Changes to a minibinder against a YhcH/YjgK/YiaL family protein

The target is a YhcH/YjgK/YiaL family protein from Campylobacterales.

Target sequence: MAIITNIKYIQYFFNDSIALKYLYSVCKNGHKNQIRIFNLPLNSFKKEPITDNLFALEQNYITKSRADCFWESHKQYIDIQLHLSGIEQMEFNNINSFKISKPYDAARDLIIYEDNNYSNKIIMQKNDIAIFFPEDAHLGTAMYNKTPSNILKTVIKYPLRLWR

Starting binder sequence: MSPKEISERMREAIRKLKGGILLRLTEEDGGPKLEMFASEITEEIKELFRRLHSLFPPIDENFSERLRRRR

In silico complex, binder last:
């Protein structure tokens, strides 16, 4: 089950105080964590440690044609995606609705699926949060309304075994 | 039950289903809006959603008017 929320309501679904403090810090104007992400070079995907078991992927990219996007899921980590700037179209559905295109790559924690014409579409903007569990196949990086947008985002990789 | 505990029970109840399911809690009119989108809904899932919906406090003194707008 995917959860779509925002920075104001995330505490109702997620109670890890250290990870919540990180999420609040990247939304706080002038905080070092926000400044770091806003200074990322274009096409950057930077690993930022949060704890010994948690990290974030801090990202700067431009949205592209949906035709160039792919469907993915993860086995070891829950994705907690926070948008900081730009407009991104995301899609998600249950992995049971998909045919696998590339089998599980344990080094990347990644499964890739064949495209599917049915999806739950969502528009992600500043302060929006998506939680994708291992059962949630998702497609990201797509343009909204055929318009390229520069995305600033952070994705906490939260170990499934630690989810409480 | 807390909102987190209810959402985790919903996730377990839905895991056995084939269809995709979305729980959405966002801001609307200065207050929380809770929505669920599913291709398959059981009575257990409906009851869990009602419990979750009831836990969000009023965000201002006009909370009852916002509930009427949603019904």
């Amino acid at each position: 089950m995917a959860i779509i929320t925002n920075i104001k309501y995330i505490q109702y679904f997620f109670n890890d105080s250290i990870a919540l403090k990180y999420l609040y810090s990247v939304c706080k104007n002038g905080h070092k964590n926000q400044i770091r992400i806003f200074n990322l070079p274009l096409n950057s995907f930077k690993k930022e440690p949060i704890t010994d078991n948690l990290f974030a992927l801090e990202q700067n990219y431009i949205t592209k044609s949906r035709a160039d996007c792919f469907w993915e899921s993860h086995k070891q980590y829950i994705d907690i995606q926070l948008h900081l700037s730009g407009i991104e179209q995301m899609e998600f559905n249950n992995i049971n609705s998909f045919k696998i295109s590339k089998p599980y790559d344990a080094a990347r924690d990644l499964i890739i699926y064949e495209d599917n014409n049915y999806s739950n579409k969502i528009i992600m903007q500043k302060n929006d949060i998506a939680i994708f569990f291992p059962e949630d196949a998702h497609l990201g990086t797509a343009m909204y309304n055929k318009t390229p947008s520069n995305i600033l985002k952070t994705v906490i990789k939260y170990p499934l075994r630690l989810w409480r | 039950m807390s909102p987190k505990e209810i959402s985790e029970r919903m996730r377990e109840a839905i895991r056995k289903l084939k269809g995709g399911i979305l729980l959405r809690l966002t801001e609307e009119d200065g207050g929380p809006k809770l929505e669920m989108f599913a291709s398959e809904i059981t009575e257990e899932i409906k009851e869990l959603f009602r419990r979750l919906h009831s836990l969000f406090p009023p965000i201002d003194e006009n909370f009852s008017e916002r509930l009427r707008r949603r019904r």

Nothing here is measured in a lab: every structure and every outcome is a computer prediction.

Problem 1. Arg11, in the binder's first helix, lies against target Met1, Phe133 and Glu135 and forms a salt bridge with Glu135. How does R11M compare with the starting design?

Solution. Predicted binding is greatly reduced, and the mutant has no reliable placement on the target. Methionine offers a long, greasy chain but no charge, which suggests that the salt bridge matters.

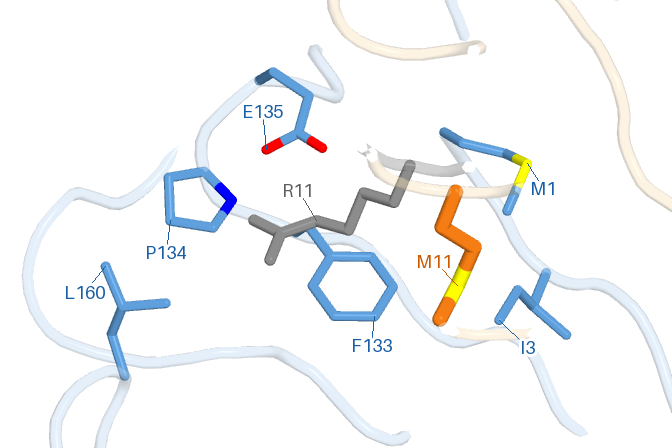
R11M overlaid on the earlier pose near target Met1, Phe133 and Glu135, with the old side chain gray, the new one orange and target residues blue. Dashes in these pictures mark polar contacts in a single prediction; the description keeps to bonds found in a majority of the models.

Problem 2. The starting design remains the running best. What does R11Q do at the same binder position, opposite target Glu135?

Solution. This mutant ranks far lower, again without a dependable pose. Glutamine can form hydrogen bonds, but it is shorter and neutral, so polarity alone seems not to replace arginine's reach and charge.

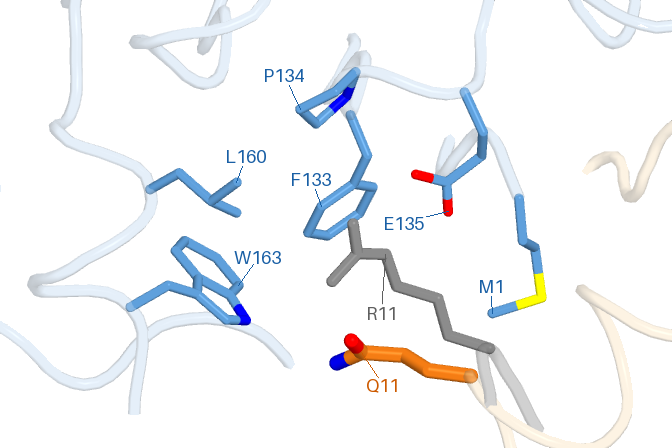
R11Q overlaid on the earlier pose near target Met1, Phe133 and Glu135.

Problem 3. Binder Met10, in the first helix, rests on target Met1. What follows from M10L?

Solution. Predicted binding is essentially unchanged, and the change is not kept. Leucine also rests on Met1, so either nonpolar side chain appears to serve.

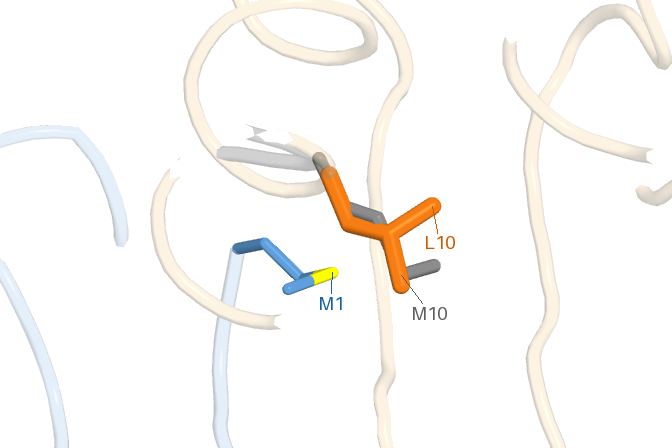
M10L beside target Met1.

Problem 4. Leu25, in the binder's first strand, makes backbone hydrogen bonds with target Ile4 and Thr5 and nestles against Tyr9, Tyr12 and Phe13. How does L25R fare?

Solution. It ranks far lower, and no trustworthy complex emerges. The likely cause is a long, charged group placed in an aromatic cluster that suits a nonpolar side chain.

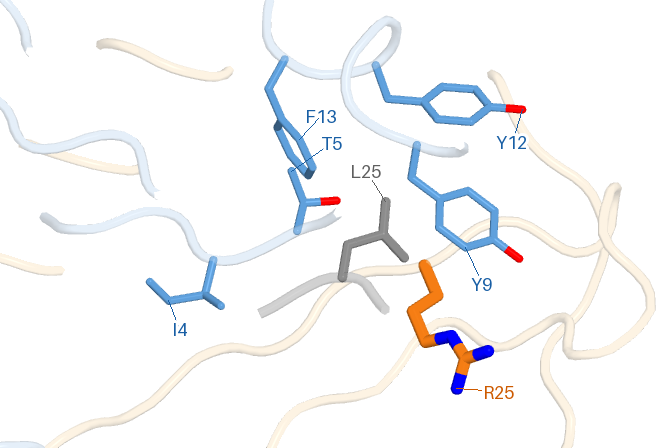
L25R overlaid on the earlier pose among target Tyr9, Tyr12 and Phe13.

Problem 5. Ser7, in the binder's first helix, touches target Phe13. What is the effect of S7T?

Solution. Predicted binding is improved, and this mutant becomes the running best. Thr7 touches target Met1 as well as Phe13, so its added methyl group probably fills a small nonpolar gap. Elsewhere, binder Arg15 and Gly19 gain backbone hydrogen bonds to target Asn96 and Asn94, while binder Leu23 loses contact with Phe13.

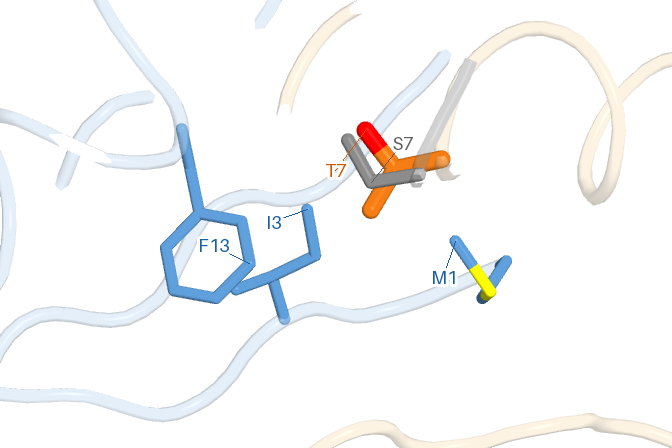
S7T with target Met1, Ile3 and Phe13.

Problem 6. The running best now carries S7T. What happens with L25N, at the binder strand position facing target Tyr9, Tyr12 and Phe13?

Solution. Predicted binding is sharply reduced, leaving the pose uncertain. Asparagine is close to leucine in size but polar. Together with the arginine result, this points to a need for hydrophobic character here.

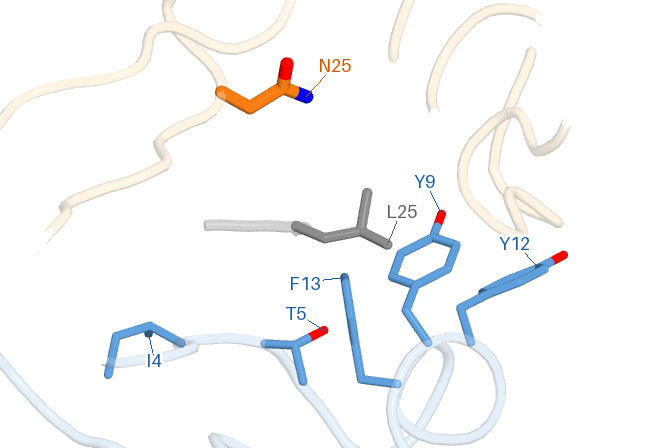
L25N overlaid on the earlier pose among target Tyr9, Tyr12 and Phe13.

Problem 7. Lys4, early in the binder's first helix, contacts target Phe13, Asn15 and Trp163. It also shares a backbone hydrogen bond with Tyr12 and bonds to the backbone of Arg164. Where does K4Y rank?

Solution. It ranks lower than the running best. Tyr4 lies against target Phe13, Asn15 and Arg164, but both hydrogen bonds and the Trp163 contact are gone. A rigid ring probably cannot reproduce what lysine's flexible chain and amino tip achieve.

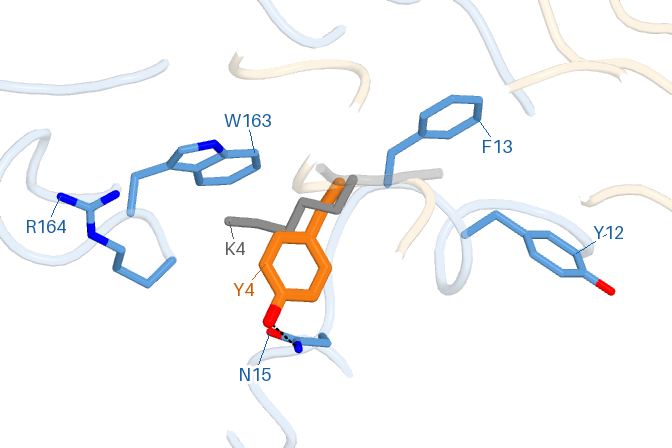
K4Y with target Tyr12, Phe13, Asn15, Trp163 and Arg164.

Problem 8. Leu23, in the binder's first strand, sits on target Met1 and pairs its backbone with Ala2 and Ile4. What does L23M do?

Solution. Predicted binding is greatly reduced. Met23 keeps those contacts and adds target Phe13, but binder Thr7 loses both Met1 and Phe13. The longer side chain may intrude on space that Thr7 uses, so a new contact need not be a net gain.

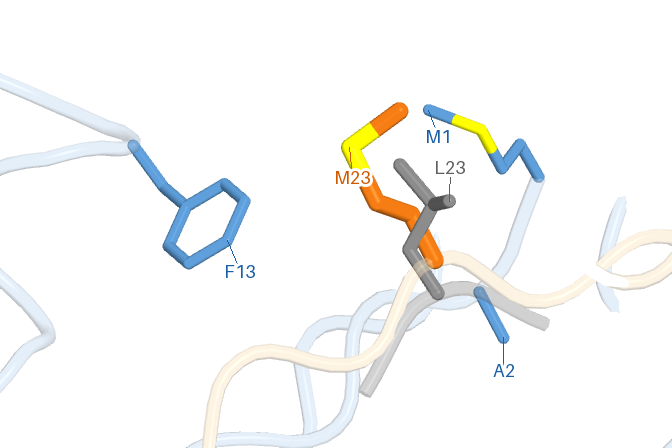
L23M with target Met1, Ala2 and Phe13.

Problem 9. Leu22, on the same binder strand, fits against target Ile4, Phe92 and Ile122. How does L22F compare?

Solution. The mutant ranks about level with the running best and is not carried forward. Phe22 keeps target Phe92 and trades the two isoleucines for Ala2 and Asn120. This patch seems to accommodate either hydrophobic shape.

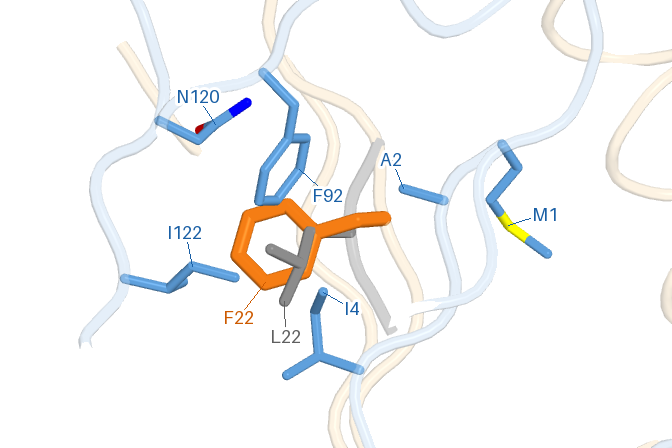
L22F with target Ala2, Ile4, Phe92, Asn120 and Ile122.

Problem 10. Arg71, the binder's C-terminal residue, has no lasting contact with the target. What comes of R71V?

Solution. Predicted binding is reduced. Val71 makes no lasting contact either. Binder Arg15 loses its bond to target Asn96 and binder Leu22 its contact with Ile122, but the contacts do not explain how this change would cause that.

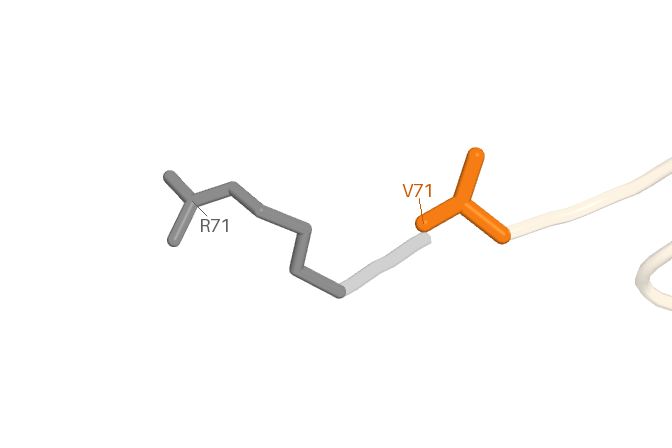
R71V, with the old binder overlaid on the new pose and no target residue near enough to draw.

Problem 11. Lys18, in the loop before the binder's first strand, leans on target Asn96 and makes a backbone hydrogen bond to Ser97. How does K18Q perform?

Solution. It ranks lower. Gln18 holds no persistent contact with the target, so lysine's length or charge may help settle this loop against Asn96.

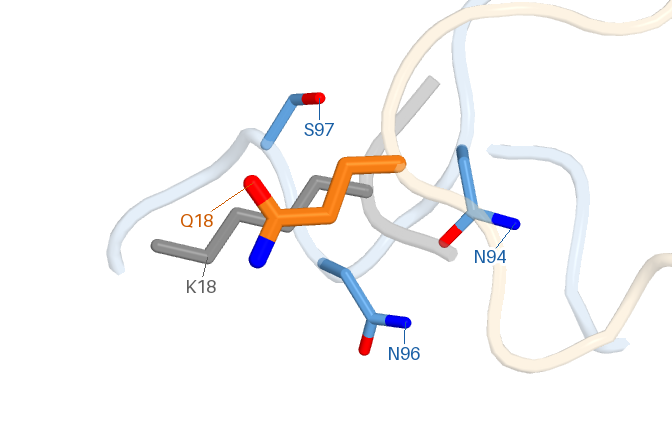
K18Q with target Asn94, Asn96 and Ser97.

Problem 12. Phe56, in a binder loop, lies against Tyr12 on a target helix. What is the result of F56V?

Solution. Predicted binding is greatly improved, and the new running best carries S7T/F56V. Val56 still touches Tyr12. Binder Leu23 regains target Phe13, Glu27 hydrogen-bonds to target Tyr9, and Arg15 moves from target Asn96 to Glu135, while binder Ile14 loses target Met1. A smaller side chain may let the binder seat better, though the contacts alone do not account for so large a gain.

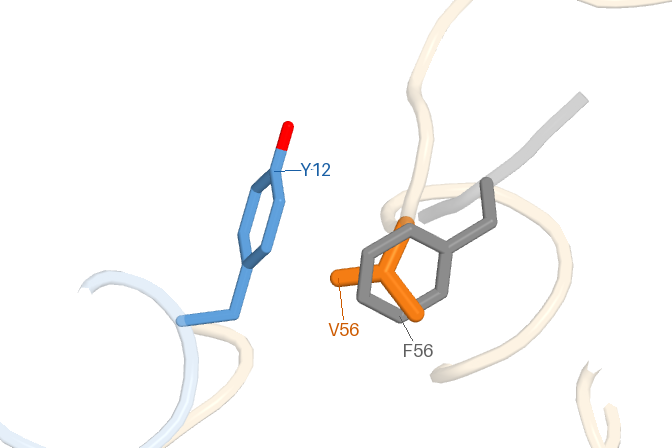
F56V beside target Tyr12.

Problem 13. In this running best, binder Arg11 touches target Met1 and Phe133 and forms its salt bridge with Glu135. What does R11M do in this setting?

Solution. Once more it ranks far lower, with no reliable pose. S7T/F56V evidently cannot make up for the missing arginine, which strengthens the inference that its pairing with Glu135 anchors the helix.

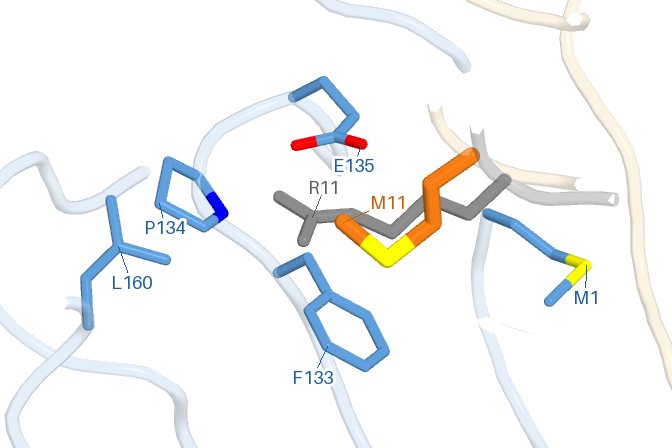
R11M with target Met1, Phe133 and Glu135.

Problem 14. Binder Leu23 now contacts both target Met1 and Phe13, and its backbone pairs with Ala2 and Ile4. How does L23R fare?

Solution. Predicted binding is heavily reduced, and the binder cannot be placed with confidence. Arginine would bring a charge into a nonpolar site. Like methionine, it is also longer than leucine, so shape probably matters as well.

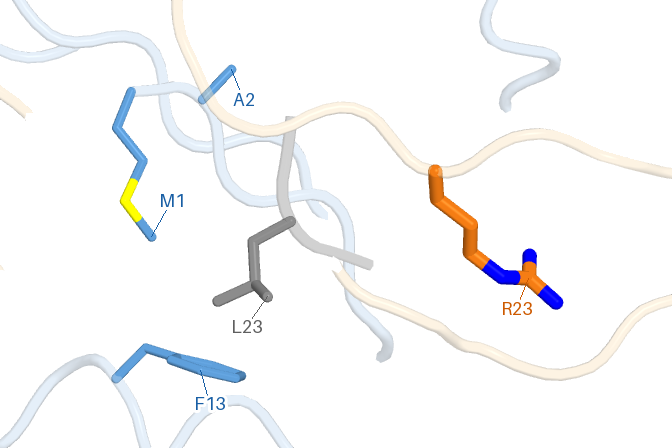
L23R overlaid on the earlier pose near target Met1, Ala2 and Phe13.

Problem 15. Ile14, in the binder's first helix, has no consistent target contact in the running best. What is the effect of I14T?

Solution. The mutant ranks lower. Thr14 only grazes target Met1 and Asn94, and binder Thr7 shifts from Met1 to target Ile3. Isoleucine touches Met1 in earlier designs, so it may support the nonpolar surroundings of that residue better than a smaller, polar side chain can.

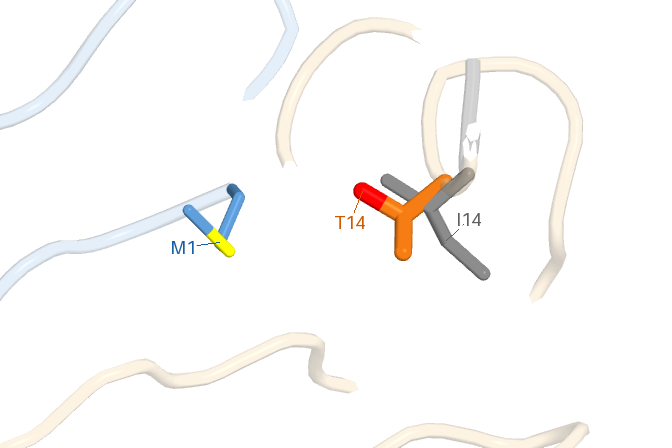
I14T beside target Met1.

Problem 16. Ile21, in the binder's first strand, presses on target Met1 and shares a backbone hydrogen bond with Ala2. Where does I21V rank?

Solution. It ranks lower. Val21 keeps both interactions, while binder Lys4 loses target Asn15 and binder Arg15 loses target Glu135. Being one carbon smaller, valine may fit less snugly against Met1, although the contacts do not show this directly.

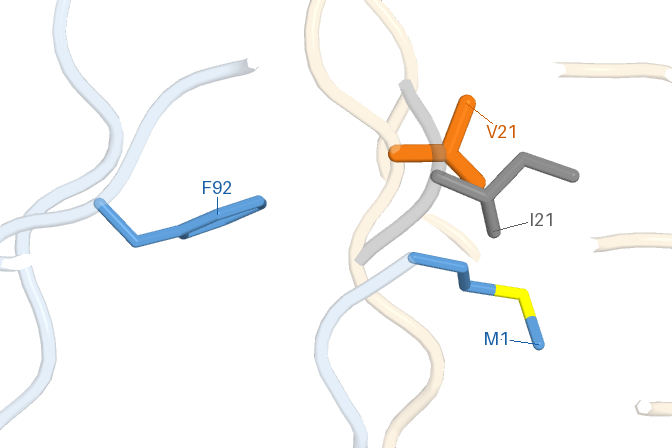
I21V with target Met1 and Phe92.

Problem 17. Thr7, in the binder's first helix, touches target Met1 and Phe13. What happens with T7Q?

Solution. Predicted binding is reduced. Gln7 reaches the same residues, but the pose shifts, and binder Lys4 loses its backbone bond with target Tyr12 and its contacts with Phe13 and Asn15. The gap seems to fit threonine, with serine a little too small and glutamine too long.

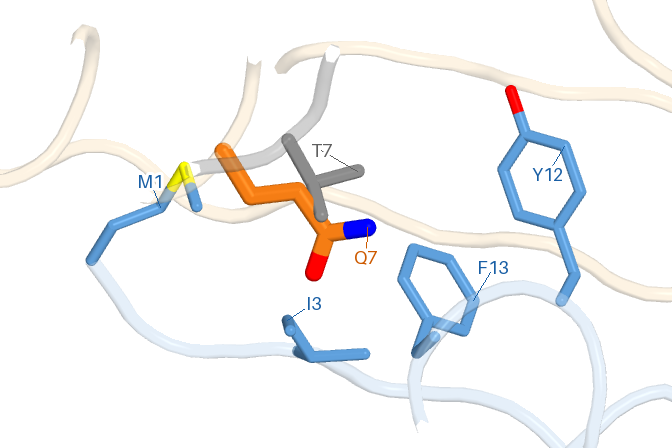
T7Q with target Met1, Ile3, Tyr12 and Phe13.

The best design overall is S7T/F56V, which ranks far higher than the start and has a confidently predicted interface.

Final binder sequence: MSPKEITERMREAIRKLKGGILLRLTEEDGGPKLEMFASEITEEIKELFRRLHSLVPPIDENFSERLRRRR

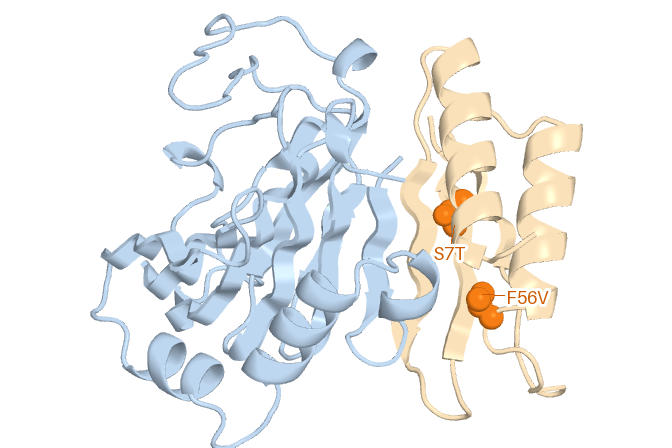
The whole final complex, with the target pale blue, the binder pale orange and the side chains that differ from the start as orange spheres.

The predictions favor a binder that lays a strand along the target's N-terminal strand, with backbone bonds from binder positions 21, 23 and 25 to target Ala2, Ile4 and Thr5. That strand needs well-fitted nonpolar side chains: isoleucine at 21 against target Met1, leucine at 23 against Met1 and Phe13, and leucine at 25 against Tyr9 and Phe13. Position 22, facing target Phe92, accepts leucine or phenylalanine.

On the binder's first helix, they favor arginine at 11 to pair with target Glu135, compact threonine at 7, and lysine at 4 to reach the target's C-terminus. Isoleucine is preferred at 14, while position 10 takes methionine or leucine. In the loops, lysine suits position 18 near target Asn96, and valine does much better than phenylalanine at 56 beside target Tyr12.

The changes to avoid most, by these predictions, are a neutral residue at binder position 11, a polar or charged one at 25, and a longer one at 23. Smaller side chains at 14 and 21 and glutamine at 7 also lower the ranking, and even Arg71, with no lasting target contact, is better kept than changed to valine.